# Changes to a minibinder against a Phascolarctobacterium head-tail adaptor protein

Target, the head-tail adaptor protein from Phascolarctobacterium: MNPGKLNKRIDLLESVWSGDGQGGRKQEWNLFRNVAAAVVQQAFSSAAIQGAESSLAITEITIRKIPVELTGWRVRYKNEIYEVLSCDNTAADRTILQCRKIVKR

Starting minibinder: NPQFFAIARAIRSQGLSRRVQRALRRLLRRLIRQLRRAIRRRRSRRALRKLRQRILQQLFQVMVSQGLSQSQMEAIIVEAFRQFSRMIRSQ

Co-folded model of the target and the binder:
Amino acid sequence: MNPGKLNKRIDLLESVWSGDGQGGRKQEWNLFRNVAAAVVQQAFSSAAIQGAESSLAITEITIRKIPVELTGWRVRYKNEIYEVLSCDNTAADRTILQCRKIVKR
Amino acid sequence: NPQFFAIARAIRSQGLSRRVQRALRRLLRRLIRQLRRAIRRRRSRRALRKLRQRILQQLFQVMVSQGLSQSQMEAIIVEAFRQFSRMIRSQ
Repeated sequence: MNPGKLNKRIDLLESVWSGDGQGGRKQEWNLFRNVAAAVVQQAFSSAAIQGAESSLAITEITIRKIPVELTGWRVRYKNEIYEVLSCDNTAADRTILQCRKIVKR
Repeated sequence: NPQFFAIARAIRSQGLSRRVQRALRRLLRRLIRQLRRAIRRRRSRRALRKLRQRILQQLFQVMVSQGLSQSQMEAIIVEAFRQFSRMIRSQ
């Protein structure tokens, strides 16, 4: 597959803090932009512990360059929410995100 | 090597014993050499991405064997993934 092909759609979600009416603050996530993306799941696993498997999944998301630091933002993709753990803007034409899927409650 | 130092900084920040840090840094040097050698040999981007997956898998396996927590392993893998991707992209 062409790794530069942005054939998926994602929502970039920005956090907004607001009052909760009780003197506290509530974090909300607002749509910043819907953008074309490449989405690649990377998984690592090991059975180094006897009989037990450990695993880690990181989702790499590539978008056209956005001059915004996206670390700590969220991504919505196919009704799943991801946290942006790393944002790399050093390429001239693209932004690369490393994300972890968030288990909603 | 700036990629080594960035990843080593992530390793150092995880509250690991000196012995574990030393083992991970030694492994990291070997993994970076493998990727640099493949880049010097002008391997395709697809081949470099496959090598990236293999060396990240090796790093993950060692971290599991050394008893790192999930959050410790995630922090190191994210930084290593970022730095290895930068090495490949600079081609």

Every structure and every effect on binding described here was predicted by computation, not measured.

## Trial 1: R49Y and E74W

Predicted binding was essentially unchanged, and the starting design remained the parent sequence. In binder helix 4, Glu74 had lain against target Leu56 and Leu85 and formed a salt bridge with Arg100. Tryptophan kept those neighbors and added target Ile58, perhaps making up for the lost charge pair with nonpolar contact. Binder position 49, in helix 3, had no lasting contact either way.

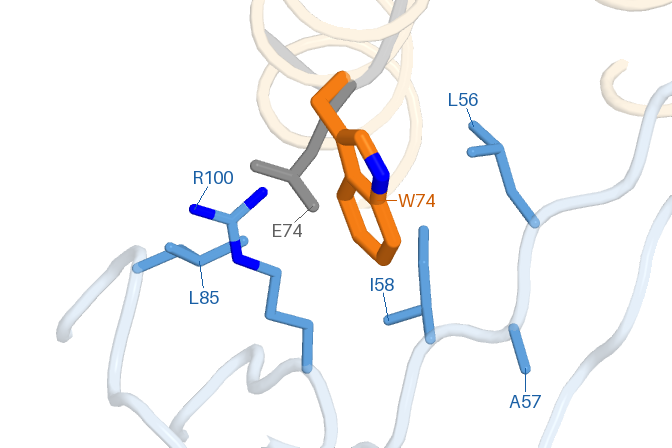
E74W near target Leu56, Ile58, Leu85 and Arg100, with the old side chain gray, the new one orange and target residues blue. Only one of the repeated predictions is pictured each time, with dashes for its possible hydrogen bonds; the text follows the consensus of the predictions, so the two can differ.

## Trial 2: Q57L and R86L

This pair was predicted to bind much more weakly and was dropped. Binder Gln57 (helix 3) had hydrogen-bonded to the backbone of target Ser45, whereas leucine rested against Phe44. Binder Arg86 (helix 4) gave up its salt bridge with target Asp88. Leucine can replace neither polar interaction, so either loss could have contributed.

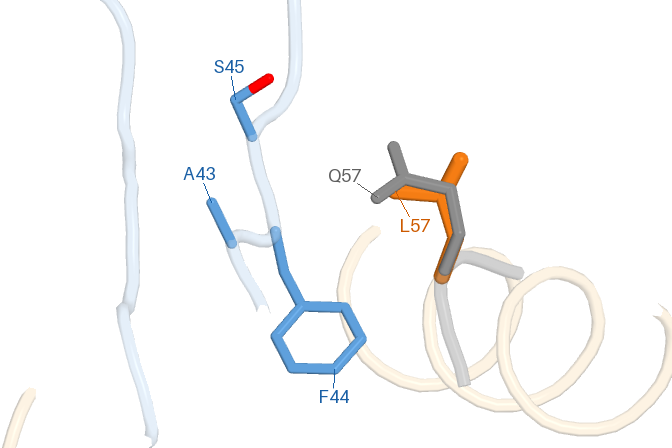
Q57L beside target Ala43, Phe44 and Ser45.

## Trial 3: S65R and S85N

The variant was predicted to bind more tightly and became the parent sequence. In helix 4, Ser85 had only grazed target Glu60, but the longer asparagine hydrogen-bonded to it. Binder Arg52 also gained a salt bridge to that glutamate. Position 65, in helix 3, made no persistent contact, so better pairing of Glu60 was the likelier explanation, though neither change was tested alone.

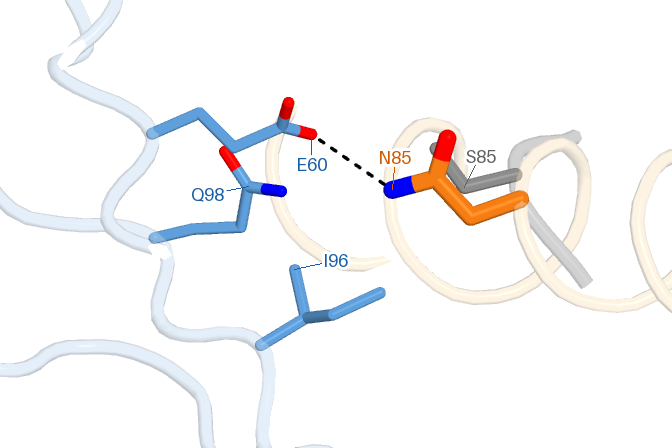
S85N with target Glu60, Ile96 and Gln98.

## Trial 4: F60D and R86G

Predicted binding was far weaker, and both changes were discarded. No reliable bound arrangement emerged. In the parent sequence, Phe60 of helix 3 covered target Phe44 to Ser46 and Ser54 to Leu56. A small, charged aspartate would presumably leave that patch exposed, while glycine would remove the salt bridge to target Asp88 and might loosen the helix.

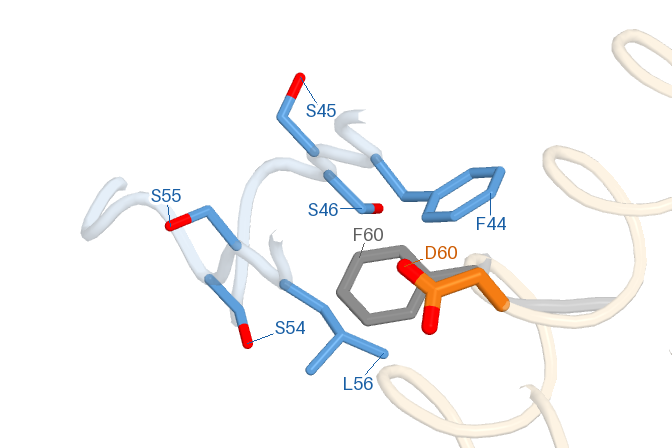
F60D overlaid on the earlier pose, with target Phe44, Ser46, Ser54 and Leu56.

## Trial 5: L56F, E74R and R86E

Together these were predicted to be very damaging, so the parent sequence stood. Binder Phe56 (helix 3) touched target Phe44 as leucine had. Binder Arg74 kept its neighbors but put positive charge beside target Arg100. Binder Glu86 lost hold of target Asp88, which it would be expected to repel, and binder Arg89 lost its bridge there too. Either charge reversal might have been responsible.

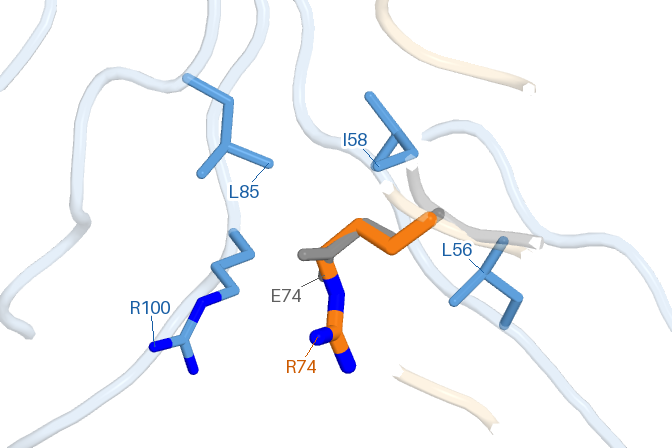
E74R among target Leu56, Ile58, Leu85 and Arg100.

## Trial 6: Q61E, V64A and F81K

The design was predicted to bind far worse and was set aside. It could not be placed confidently on the target. Binder Phe81 (helix 4) had sat against target Gln42, Phe44, Ile58 and Gln98, where burying a lysine would probably be costly. In helix 3, Val64 had contacted target Ser46 and Ser54, while Gln61 only brushed Ser46.

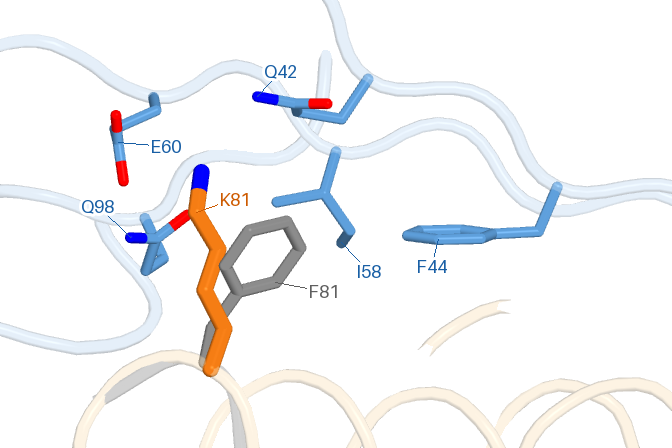
F81K overlaid on the earlier pose, near target Gln42, Phe44, Ile58 and Gln98.

## Trial 7: R52L, E74Q and I77E

These changes left predicted binding much weaker and were not kept. The model found no dependable complex. Removing binder Arg52 and Glu74 took away the partners of target Glu60 and Arg100, respectively. I77E also put a charge where helix 4 had met the nonpolar target Leu56, plausibly a serious mismatch, although the effects could not be separated.

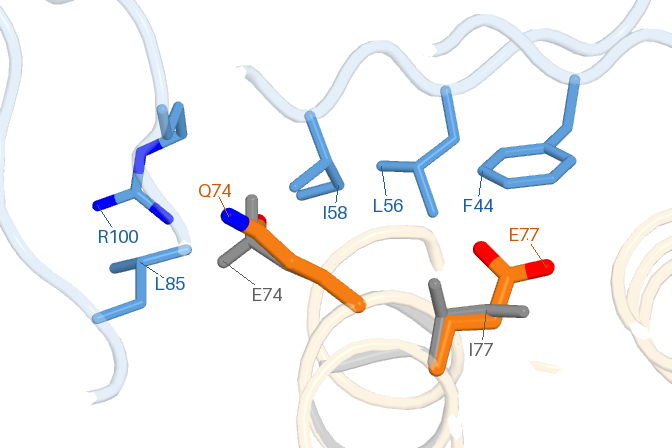
E74Q and I77E overlaid on the earlier pose, near target Phe44, Leu56, Leu85 and Arg100.

## Trial 8: Q53Y, Q57M and Q70R

All three were predicted to be tolerated together, without displacing the parent sequence. Binder Tyr53 (helix 3) stayed against target Phe44 and hydrogen-bonded to the Ala43 backbone. Binder Met57 and Arg70 lost the glutamines' bonds to the backbones of target Ser45 and Ser55, though methionine gained contact with Phe44. Those bonds seemed dispensable, which pointed toward R86L in trial 2.

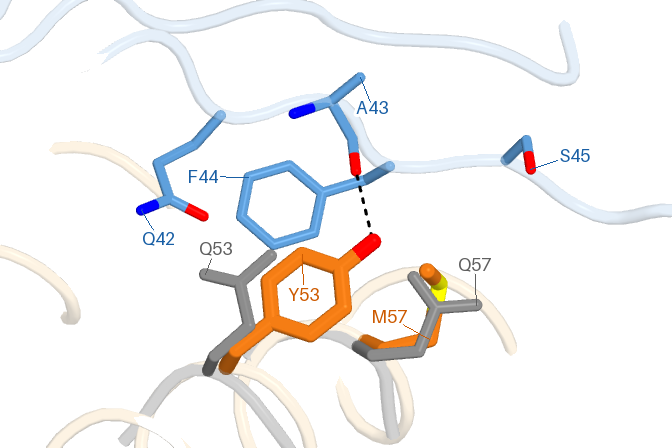
Q53Y and Q57M along target Gln42 to Ser45.

## Trial 9: Q53V and V64H

This variant was predicted to bind about as well as the parent sequence, which was retained. Binder position 53 shifted its contact from target Phe44 to Gln42. His64 kept valine's contacts with target Ser46 and Ser54 and hydrogen-bonded to Ser46. A polar ring apparently suited these serines without offering a net gain.

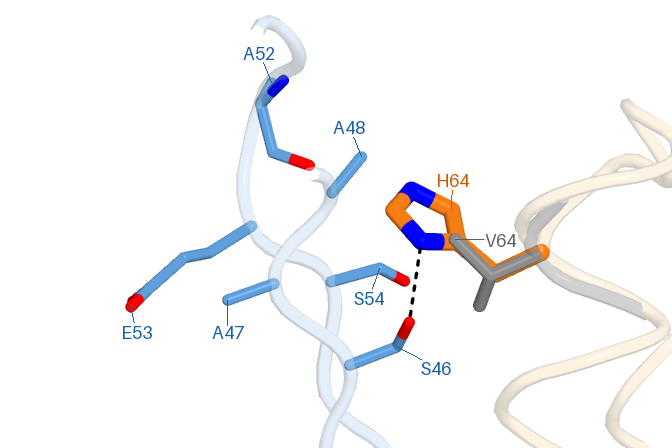
V64H near target Ser46 and Ser54.

## Trial 10: L56M and R82K

Predicted binding hardly moved, and neither change was adopted here. Both were conservative: binder Met56 still leaned on target Phe44, and Lys82 in helix 4 lay against target Asp88 as arginine had.

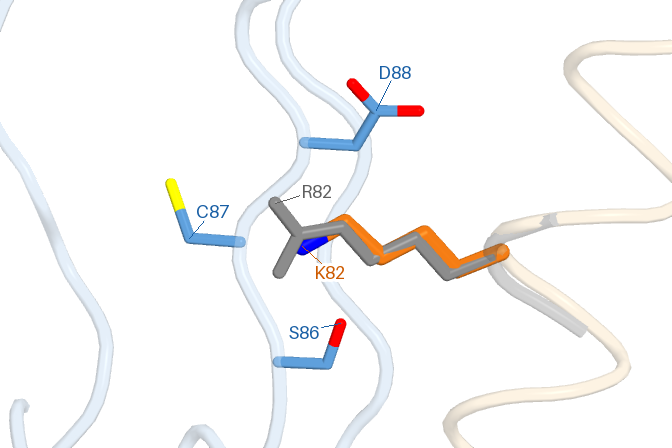
R82K beside target Ser86, Cys87 and Asp88.

## Trial 11: F60Y, E74D and R86K

The combination was predicted to bind far more weakly and was rejected. Binder Tyr60 added hydrogen bonds to target Ser54 and the Ser55 backbone, while binder Gln70 lost its own. The shorter Asp74 still bridged to target Arg100 but no longer reached Leu56 or Leu85. Binder Lys86 failed to hold target Asp88. Preserving charge evidently did not preserve contacts.

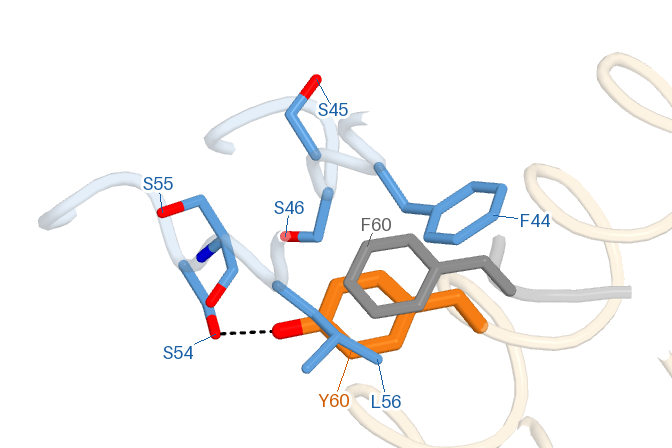
F60Y among target Phe44, Ser54, Ser55 and Leu56.

## Trial 12: L56W, R82I and R89V

These were predicted to be strongly damaging, and the parent sequence stayed. Binder Trp56 spread onto target Gln42 as well as Phe44, and binder Arg52 lost its bridge to target Glu60, possibly through crowding. Binder Ile82 met target Ser86 instead of Asp88. Near the end of helix 4, Val89 lost arginine's bonds to target Asp88 and Thr90, further reducing the positive charge around that aspartate.

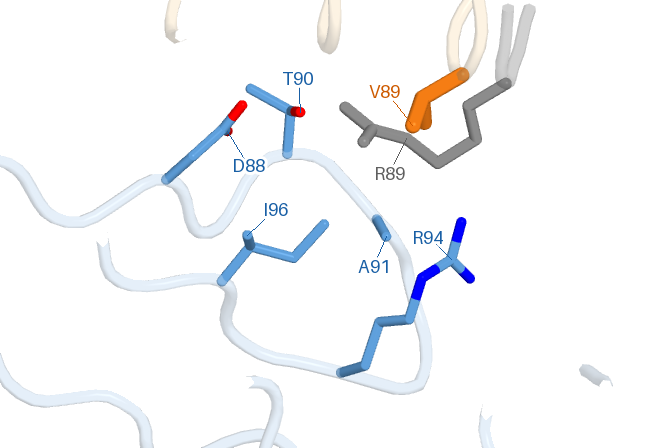
R89V near target Asp88, Thr90, Ala91 and Arg94.

## Trial 13: F81L, R82K and R89Y

Predicted binding was stronger, making this the new parent sequence. Binder Leu81 retained target Gln42, Ile58 and Gln98 but let go of Phe44, while binder Arg52 gained a hydrogen bond to Gln42. The smaller leucine may have fitted better. Lys82 remained against target Asp88, and Tyr89 gave up arginine's bonds, only skimming target Arg94. Binder Arg45 also approached the like-charged Arg94, so the contacts did not clearly explain the gain.

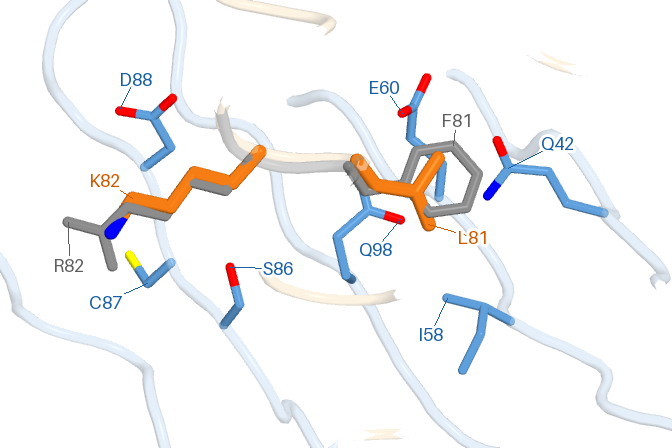
F81L and R82K with target Gln42, Ile58, Asp88 and Gln98.

## Trial 14: R43M, R52K and M73I

The set was predicted to be tolerated but was not carried forward. Binder Lys52 lost arginine's hydrogen bond to target Gln42 and salt bridge to Glu60, suggesting that neither was essential. Binder position 43, in a loop, stayed off the target, and position 73 in helix 4 remained just within reach of target Leu56.

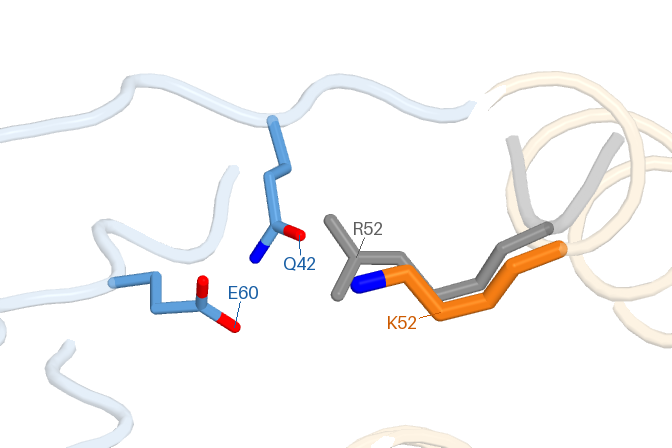
R52K beside target Gln42 and Glu60.

## Trial 15: R65Q and E74R

Binding was predicted to be much the same, leaving the parent sequence in place. Binder position 65 lost only a faint contact with target Ile49. Binder Arg74 again approached target Arg100, but also lay across Leu56, Ile58 and Leu85. Reach onto this nonpolar patch seemed to matter more than charge, making R86E the stronger suspect in trial 5.

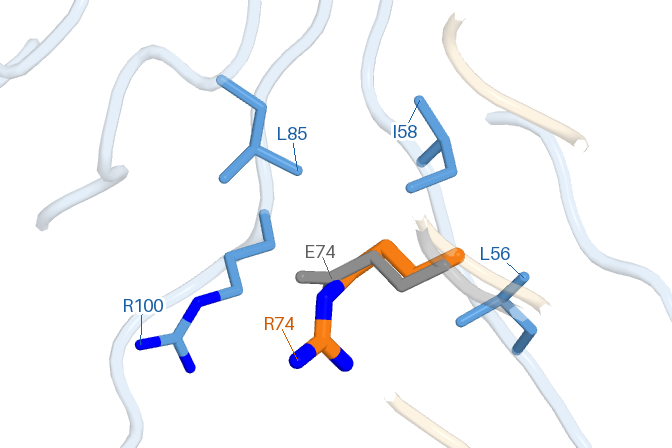
E74R with target Leu56, Ile58, Leu85 and Arg100.

## Trial 16: R49L and Y89F

The pair was predicted to be neutral and was not retained. Binder position 49 lost a marginal contact with target Met1. Phe89 grazed target Arg94 just as tyrosine had, so the hydroxyl appeared to contribute little.

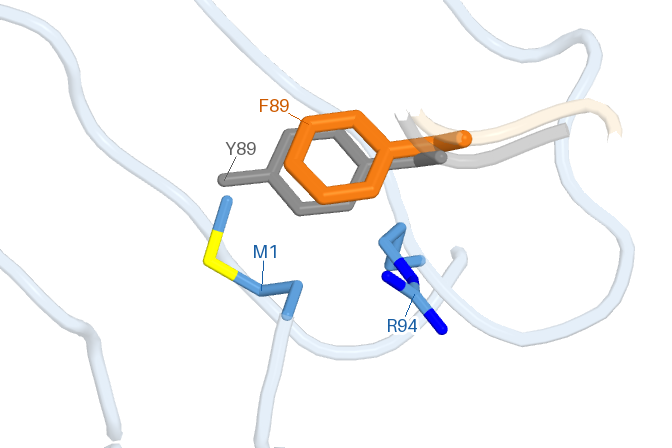
Y89F near target Met1 and Arg94.

## Trial 17: Q53L, V64M and R86F

This design was predicted to bind worse and was dropped. Binder Leu53 traded a hydrogen bond to the target Ala43 backbone for contact with Gln42, and Met64 kept target Ser46 and Ser54. Binder Phe86 touched target Thr90 but abandoned Asp88, once more implicating that salt bridge. Binder Phe60 and Leu81 also slipped from target Ser54 and Gln42, respectively.

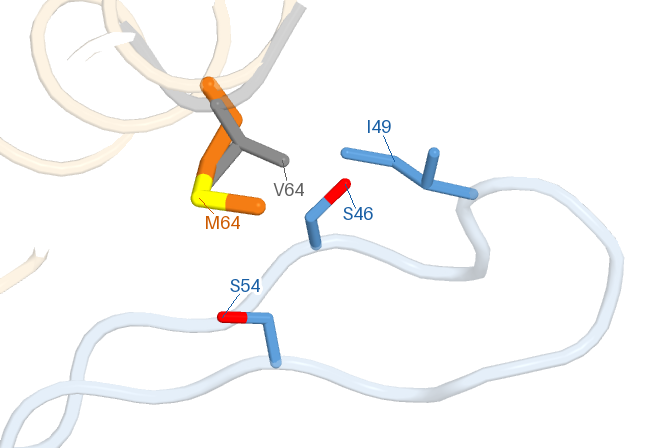
V64M near target Ser46, Ile49 and Ser54.

## Trial 18: Q57E, V64A and R65F

Predicted binding stayed level, so the parent sequence was kept. Binder Glu57 lost the bond to the target Ser45 backbone, and Ala64 scarcely reached target Ser46 and Ser54. Binder Phe65 settled against target Ile49, perhaps compensating. Tolerance of V64A here made F81K the likelier problem in trial 6.

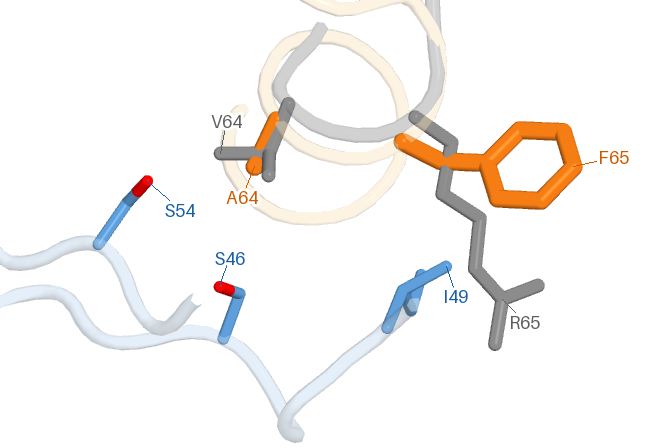
V64A and R65F with target Ser46, Ile49 and Ser54.

## Trial 19: Q53L and F60Y

The variant was predicted to bind neither better nor worse and was not adopted. Binder Leu53 again lost the bond to target Ala43 while contacting Gln42 and Phe44. Tyr60 preserved phenylalanine's footprint and hydrogen-bonded to target Ser54 and the Ser55 backbone. This suggested that the accompanying changes had caused the losses in trials 11 and 17.

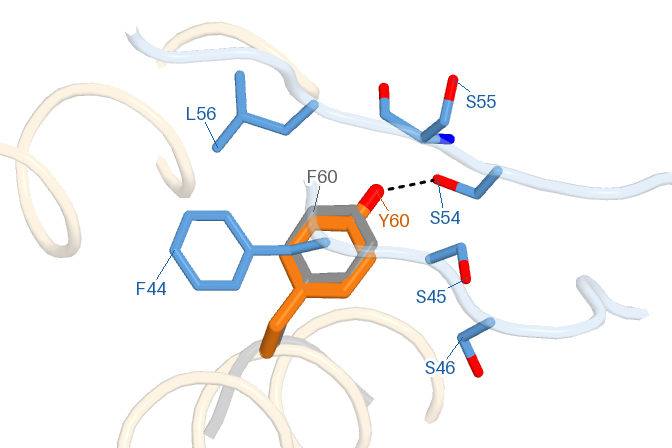
F60Y against target Phe44 to Ser46 and Ser54 to Leu56.

## The final design and what the target wants

The best design came from trial 13 and carried S65R, F81L, R82K, S85N and R89Y. It was predicted to bind far better than the start, with a confidently modelled interface.

Final sequence: NPQFFAIARAIRSQGLSRRVQRALRRLLRRLIRQLRRAIRRRRSRRALRKLRQRILQQLFQVMVRQGLSQSQMEAIIVEALKQFNRMIYSQ

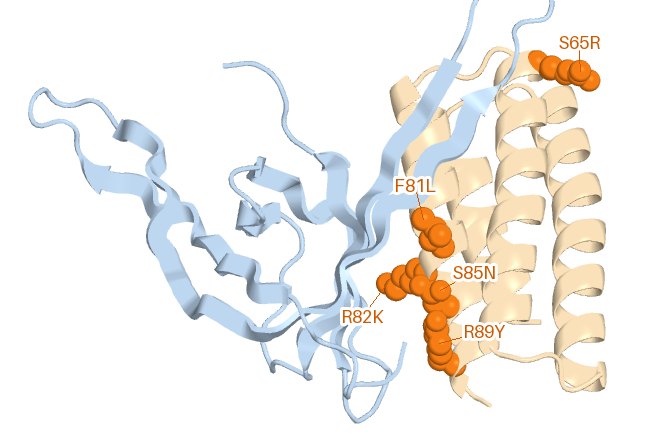
The final complex, with the target pale blue, the binder pale orange and side chains that differ from the start as orange spheres.

The predictions favored a nonpolar core on binder helices 3 and 4, laid across the target's strands. That meant phenylalanine or tyrosine at binder position 60, over target Phe44 and Leu56, supported by leucine or methionine at 56, isoleucine at 77, valine at 78 and leucine at 81. Binder position 74 appeared to need enough length to reach target Leu56 and Leu85, with charge secondary.

Among polar contacts, the predictions favored binder Arg86 paired with target Asp88, a basic residue at binder position 82, and binder Asn85 facing target Glu60. Binder positions 49, 53, 57, 64 and 65 accepted varied side chains.

The changes to avoid were charges at binder positions 60, 77 or 81, and any replacement of Arg86, even lysine. Each always coincided with weaker predicted binding, although none was tested alone.